The target was subunit VIb of cytochrome c oxidase from Agaricomycetes.

Target sequence: MGWFSSSKPQQPDAASRSDRQKCWDSRDAYFKCLDAAGILTPGEETGARCKAENEVYEQNCAKSWIDYFNKRRVLAEQQKSVLIQADNQRHSARK

Starting minibinder: SEEEMRELAKQFDKLVSILKEDGLEDDVSVRFLTESTENFKMDIGSEEKMIRIVLWMLMLELKDLEANDKVSEEGKELIRKSMASINKIMAQ

Here is the predicted structure of the unmutated complex.
Amino acid sequence: MGWFSSSKPQQPDAASRSDRQKCWDSRDAYFKCLDAAGILTPGEETGARCKAENEVYEQNCAKSWIDYFNKRRVLAEQQKSVLIQADNQRHSARK
Amino acid sequence: SEEEMRELAKQFDKLVSILKEDGLEDDVSVRFLTESTENFKMDIGSEEKMIRIVLWMLMLELKDLEANDKVSEEGKELIRKSMASINKIMAQ
Repeated sequence: MGWFSSSKPQQPDAASRSDRQKCWDSRDAYFKCLDAAGILTPGEETGARCKAENEVYEQNCAKSWIDYFNKRRVLAEQQKSVLIQADNQRHSARK
Repeated sequence: SEEEMRELAKQFDKLVSILKEDGLEDDVSVRFLTESTENFKMDIGSEEKMIRIVLWMLMLELKDLEANDKVSEEGKELIRKSMASINKIMAQ
């Protein structure tokens, strides 16, 4: 069974507009769930926390896109954490 | 080159501005273009794989926007220029 123009399942370089919208929407839902749970790094959630959201996200987005979005989130959140730590260091002079 | 990518980022900023003036600020592709432009800027000078992924994502959105009748001629011209720039960078 070959792939032809009348039947075009997902290929690595051909994502429909609808598929991309589903990816972005499910990414946003997963990241909002992580935000609400106070979890910084995707994949560090425990138990079933945000599992349903992550499964939809992984179903709707290509793996390379997931890796990119997750890495982007980690960099942004880690940068915020570094700034908070530096500020706390300046304010933690107890003596 | 890094200079070519920074110039492309400036083109993306201009394109986002034009598309918003065309009344497309709520368009899903324009919102993704806006987000991805900032991500692209942060990726310049870092891992080449990250840059290739975001530029490929942007190519898909630019193709959809080029076909959108609401986009002005100025916007479509810059879309075409941006797609050509992405192709040149991706060929390296």

All structures and outcomes here were computed by a predictive model, and none was confirmed by experiment.

The first mutant carried the binder swaps V28S and D43L, and it scored below the starting design, which remained the template. Both positions lay in helix 2. V28 had rested against the target's Q21 and W24, while D43 had formed a hydrogen bond to target Y68 and a salt bridge with target R72. The mutant could not be placed on the target with confidence, so its contacts were unknown. Serine offers less nonpolar surface than valine, and leucine can make neither of aspartate's polar interactions, so either swap could have been responsible.

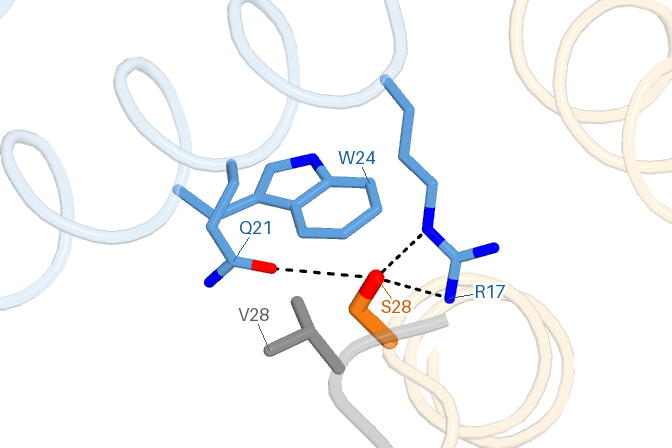
The binder's V28S swap beside target R17, Q21 and W24, with the old side chain in gray, the new one in orange and target residues in blue. Each close-up shows one of several predicted models, with close polar atoms joined by dashes; the text follows the consensus of the predictions, so the two can differ.

W56G, in helix 3 of the binder, was predicted to boost binding. The tryptophan had leaned on target D13, whereas glycine made no lasting contact. Elsewhere, binder F32 gained contact with target Q21, while hydrogen bonds from binder S29 to target R17 and from binder N39 to target R72, the latter involving backbone, disappeared. These contacts did not readily explain the gain. Perhaps removing a bulky ring next to an acidic residue let the helices settle better against the target. This mutant became the template.

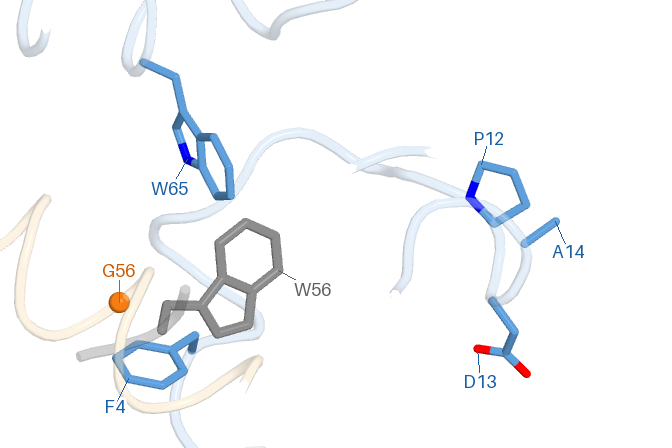
W56G on the binder, shown with target F4, P12, D13, A14 and W65.

Pairing D64Y with I86F was computed to be unfavorable, and neither swap was kept. In helix 3, binder D64 had formed a salt bridge with target R20; the tyrosine lay against target R17 instead. Position 86, in helix 4, had no stable contact with the target as either residue. The binder also shifted: its V28 and E61 met target W24 and its S29 regained the hydrogen bond to R17, but its F32 left Q21, its E35 left W24 and its D43 lost the hydrogen bond to Y68. Giving up a charge pair was a plausible cost, although an indirect effect of I86F could not be excluded.

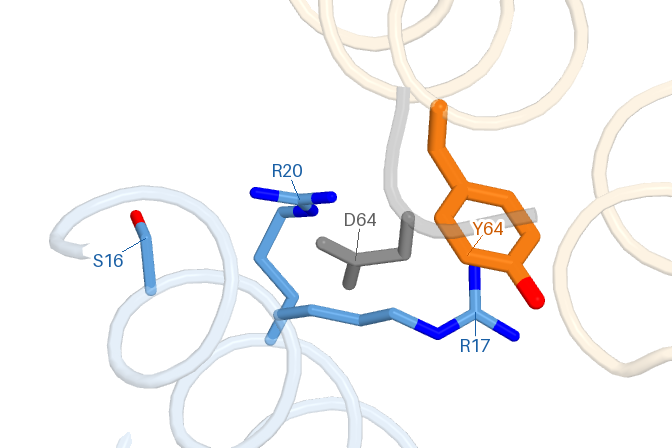
The binder's D64Y swap with target S16, R17 and R20.

The single swap E61R scored far below the template and was dropped. Binder E61, in helix 3, had lain alongside target R20 and formed a salt bridge with it. With arginine there, no reliable arrangement of the complex emerged. The likely reason was electrostatic: reversing the charge would both remove an attraction and set one positive side chain against another. Because nothing else was changed, the large loss could be assigned to this position.

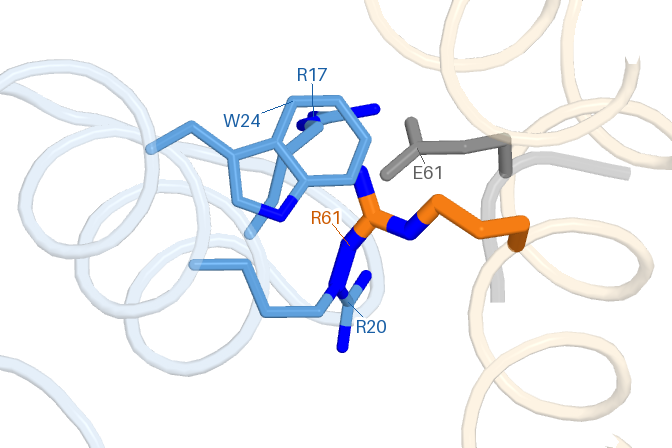
E61R on the binder, with target R17, R20 and W24.

M50Y and N87I together were expected to reduce affinity, so the template stood. Binder M50, in helix 3, had nestled among target Y68, K71, R72 and L75, but tyrosine reached only Y68 and K71. The salt bridge from binder E47 to target K71 vanished, as did contacts from binder F32 to Q21 and binder E35 to W24, though binder E61 gained contact with W24. Position 87, in helix 4, made no persistent contact before or after. A flexible methionine probably followed this uneven surface better than a rigid ring could, but the two swaps were not tested apart.

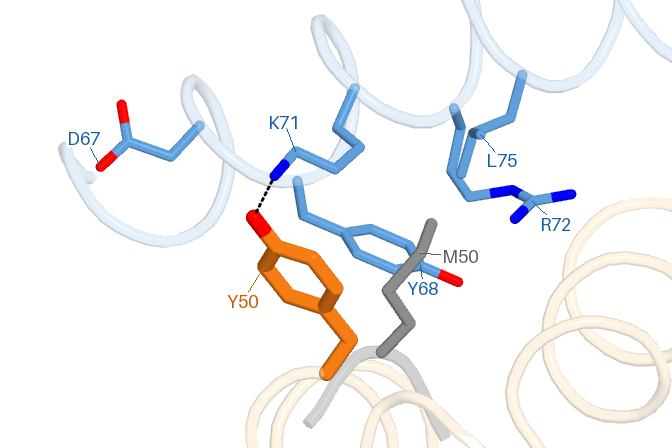
The binder's M50Y swap among target D67, Y68, K71, R72 and L75.

Combining D43Y with M50R was predicted to diminish binding sharply, and the pair was set aside. The mutant had no trustworthy placement, leaving only the old contacts to reason from. Tyrosine at binder position 43 could not reproduce aspartate's salt bridge with target R72, and might not preserve its hydrogen bond to Y68. Arginine at position 50 would bring a positive charge beside target K71 and R72, where methionine had supplied nonpolar contact. Both swaps thus seemed poorly matched to a basic patch.

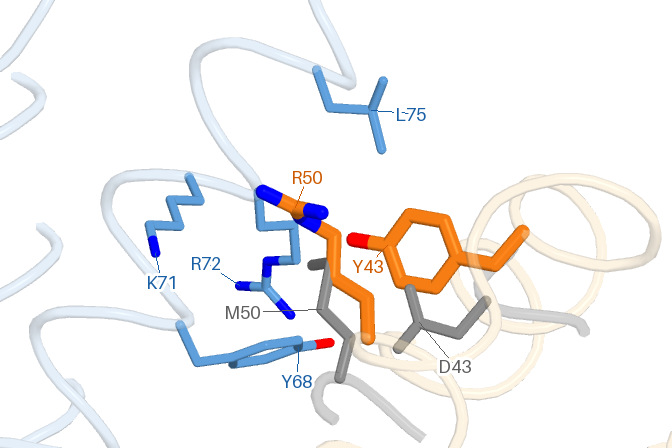
Binder swaps M50R and D43Y, with target Y68, K71, R72 and L75.

The mutant with F32M and L58I scored above the template. In helix 2, binder F32 had touched target R20, Q21 and W24, and methionine retained R20 and W24. Position 58, in helix 3, made no sustained target contact as leucine or isoleucine, while binder M42 newly reached target Q79. Methionine may have fitted more easily between the arginine and the tryptophan, or isoleucine may have adjusted the binder's own packing; neither could be credited alone. Both swaps joined W56G in the template.

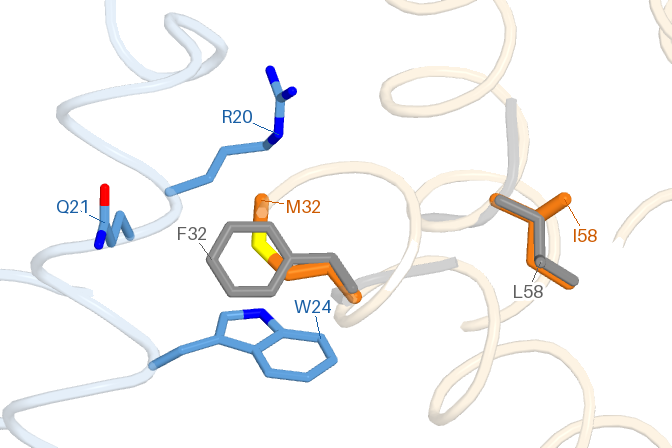
F32M and L58I on the binder, shown with target R20, Q21 and W24.

N39W, in helix 2, was computed to be strongly unfavorable and was not retained. Binder N39 had sat against target R72, and tryptophan contacted both R72 and Y68. However, binder D43 no longer lay against target Y68, and binder M50 lost target L75. The large ring appeared to crowd a patch that its neighbors already served well. A side chain can gain contacts of its own while making the interface as a whole worse.

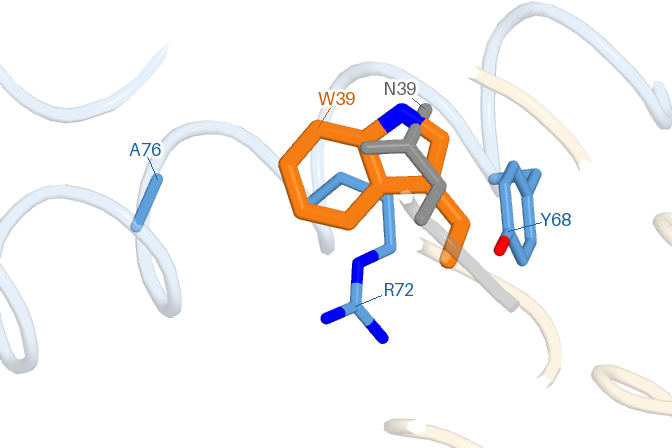
The binder's N39W swap near target Y68, R72 and A76.

Two helix 3 swaps, I53S and M57I, were together predicted to diminish binding, leaving the template unchanged. Binder S53 still touched target Y68, as isoleucine had, and binder I57 met the same target aromatics as methionine: W65, Y68 and F69. Binder E61 even added contact with target R20. The contact partners therefore did not explain the loss. Possibly the small, polar serine covered Y68 less well, or the branched isoleucine fitted the rings less snugly.

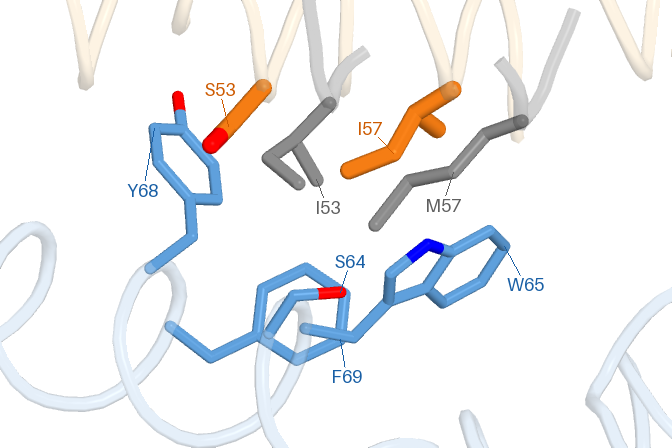
Binder swaps M57I and I53S, with target S64, W65, Y68 and F69.

M42A with S46G was expected to enhance affinity. Binder M42, in helix 2, had rested on target Q79, whereas alanine only grazed R72 and Q79. Position 46, in the following loop, held no steady contact in either form. No added interaction accounted for the improvement. Alanine favors helices and glycine permits turns that other residues find difficult, so the pair may have helped the binder's local shape. Both were carried forward into the template.

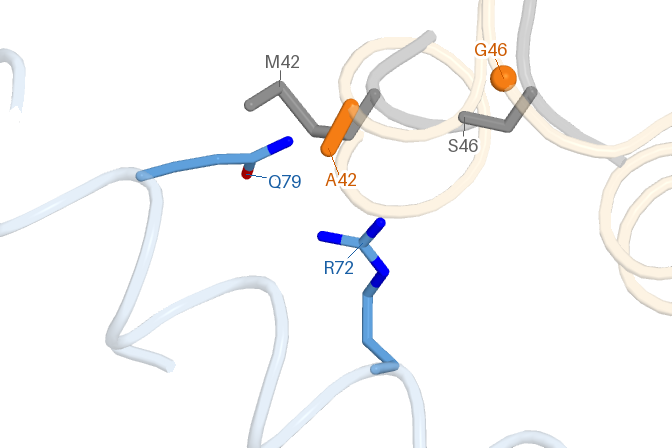
M42A and S46G on the binder, with target R72 and Q79.

The mutant bearing E35W and D64E scored far below that template and was discarded. Binder E35, in helix 2, had lain against target W24 while forming a salt bridge with R27. Tryptophan contacted target W24, Y68 and F69 but gave up the charge pair. At binder position 64, glutamate preserved the salt bridge with target R20 and added contact with R17. Since that swap was conservative, loss of the R27 salt bridge was the likelier cause, though it was not isolated.

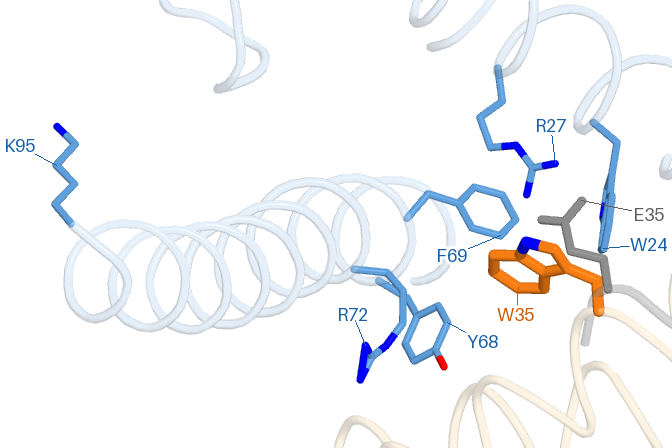
The binder's E35W swap, with target residues including W24, R27, Y68 and F69.

For E35L with N39I, both in helix 2, the prediction was a large drop in affinity, and the template was retained. No dependable model of the bound mutant was obtained. Leucine at binder position 35 could in principle cover target W24 but could not pair with R27, and isoleucine at position 39 would replace a polar amide beside target R72. Making these positions more hydrophobic probably deprived the arginines of suitable partners.

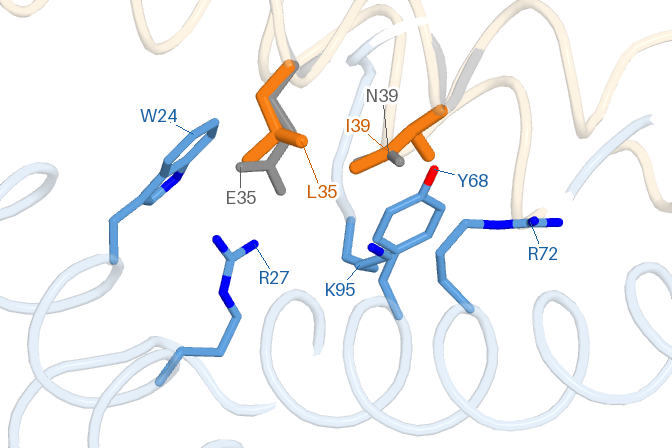
Binder swaps E35L and N39I laid onto the earlier design's pose, with target W24, R27, Y68 and R72.

V28E together with M57F was computed to be unfavorable, and neither was adopted. Binder position 28 touched target Q21 as either valine or glutamate, and binder F57 contacted target W65, Y68 and F69 just as methionine had. The unchanged partners left the result unexplained. A stiff phenyl ring may have suited the aromatic cluster less well than a pliable chain, which would agree with the mutant containing M57I, but in both cases a second swap could have contributed.

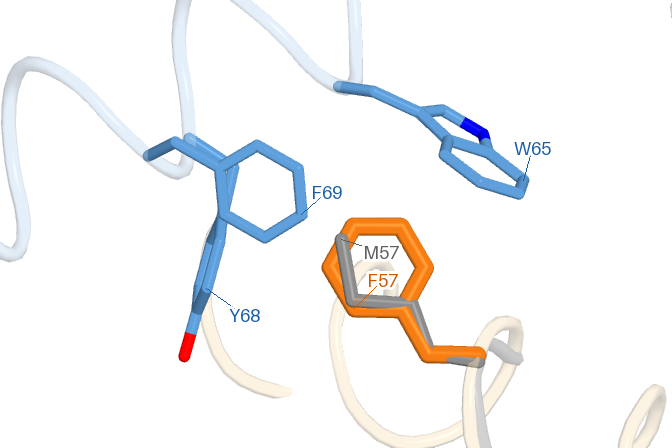
M57F on the binder, beside target W65, Y68 and F69.

The helix 2 swaps R31L and A42I scored below the template and were not carried forward. Binder position 31 only brushed target W24, whether as arginine or leucine. Binder I42 pressed on target R72, which alanine had hardly reached, and binder M50 lost its own contact with that arginine. Bulk at position 42 may have interfered with neighboring packing, consistent with the earlier gain when M42A accompanied S46G. A cost from R31L also remained possible.

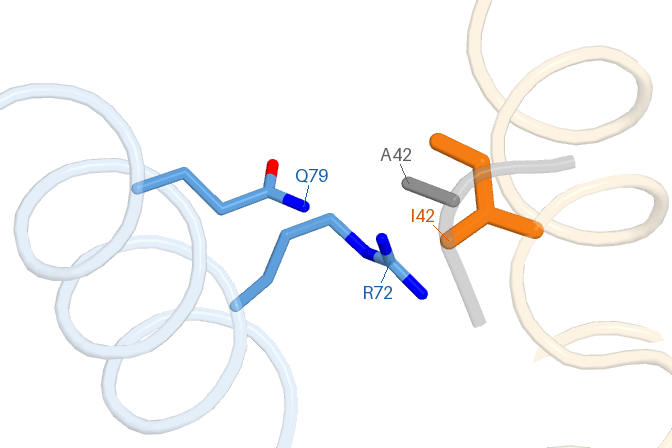
The binder's A42I swap with target R72 and Q79.

V28S with I53T left predicted binding about the same, so the template was kept. Binder S28 maintained valine's contact with target Q21 and added hydrogen bonds to R17 and Q21. Binder T53, branched like isoleucine, still lay against target Y68. New hydrogen bonds need not bring a net gain, since polar groups must give up water to form them; alternatively, the swaps may have offset each other. The result also hinted that D43L had been the greater problem in the first mutant, although the template had since changed.

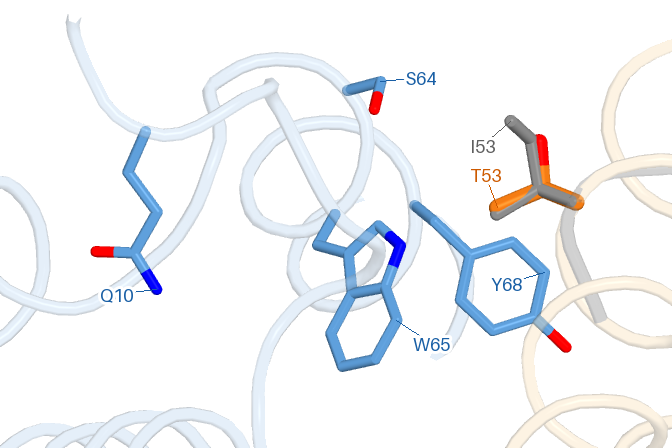
I53T on the binder, shown with target Q10, S64, W65 and Y68.

E35M with S36N was expected to reduce affinity greatly, and the template again stood. In helix 2, binder E35 had engaged target W24 and R27, while binder S36 had only skimmed W24. The mutant's position on the target was too uncertain to assign contacts. Every mutant that replaced E35, whether with tryptophan, leucine or methionine, fared much worse. Each carried a second swap, but together they suggested that the charge facing R27 mattered.

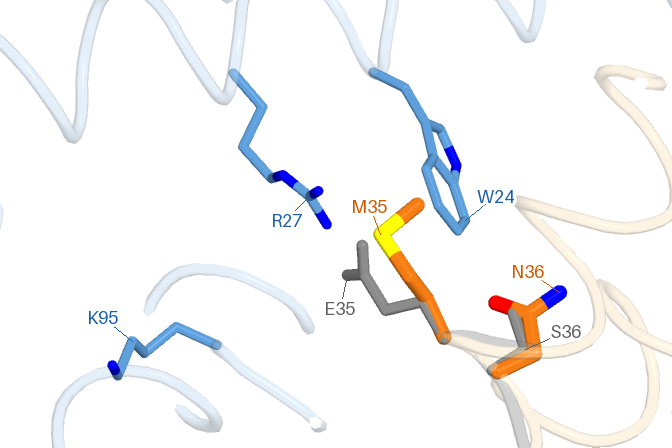
Binder swaps E35M and S36N laid onto the earlier design's pose, with target W24, R27 and K95.

The best design overall carried F32M, M42A, S46G, W56G and L58I. It scored far above the starting design, and its interface was predicted with confidence.

Final sequence: SEEEMRELAKQFDKLVSILKEDGLEDDVSVRMLTESTENFKADIGGEEKMIRIVLGMIMLELKDLEANDKVSEEGKELIRKSMASINKIMAQ

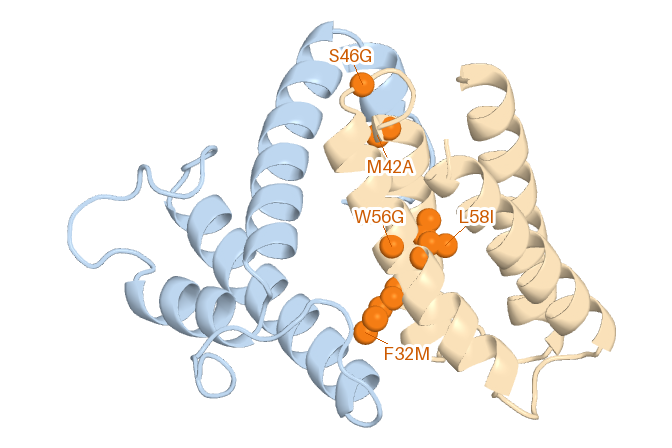
The whole final complex, with the target in pale blue, the binder in pale orange and side chains that differ from the start as orange spheres.

Taken together, the predictions favored a binder that met this target's basic residues with acidic side chains and its aromatic residues with flexible nonpolar ones. Binder D27 paired with target R17, E61 and D64 with R20, E35 with R27, E47 with K71, and D43 with R72, with D43 also hydrogen bonding to Y68. The evidence was most direct for E61 and repeated for E35, whereas D27 and E47 were never varied.

For packing, the predictions favored methionine at binder position 32 against target R20, Q21 and W24, at position 50 against Y68, K71, R72 and L75, and at position 57 against W65, Y68 and F69. Binder I53 and V54 added cover for target Y68, and binder L60 for R20 and W65. Binder V28 and I53 tolerated a joint change to serine and threonine. Small residues were preferred at binder positions 42, 46 and 56, and a modest polar side chain at 39. The changes to avoid, as computed, were positive charge facing the target's arginines and lysine, neutral replacements for the salt-bridging acids, and large rings at binder positions such as 39 and 56.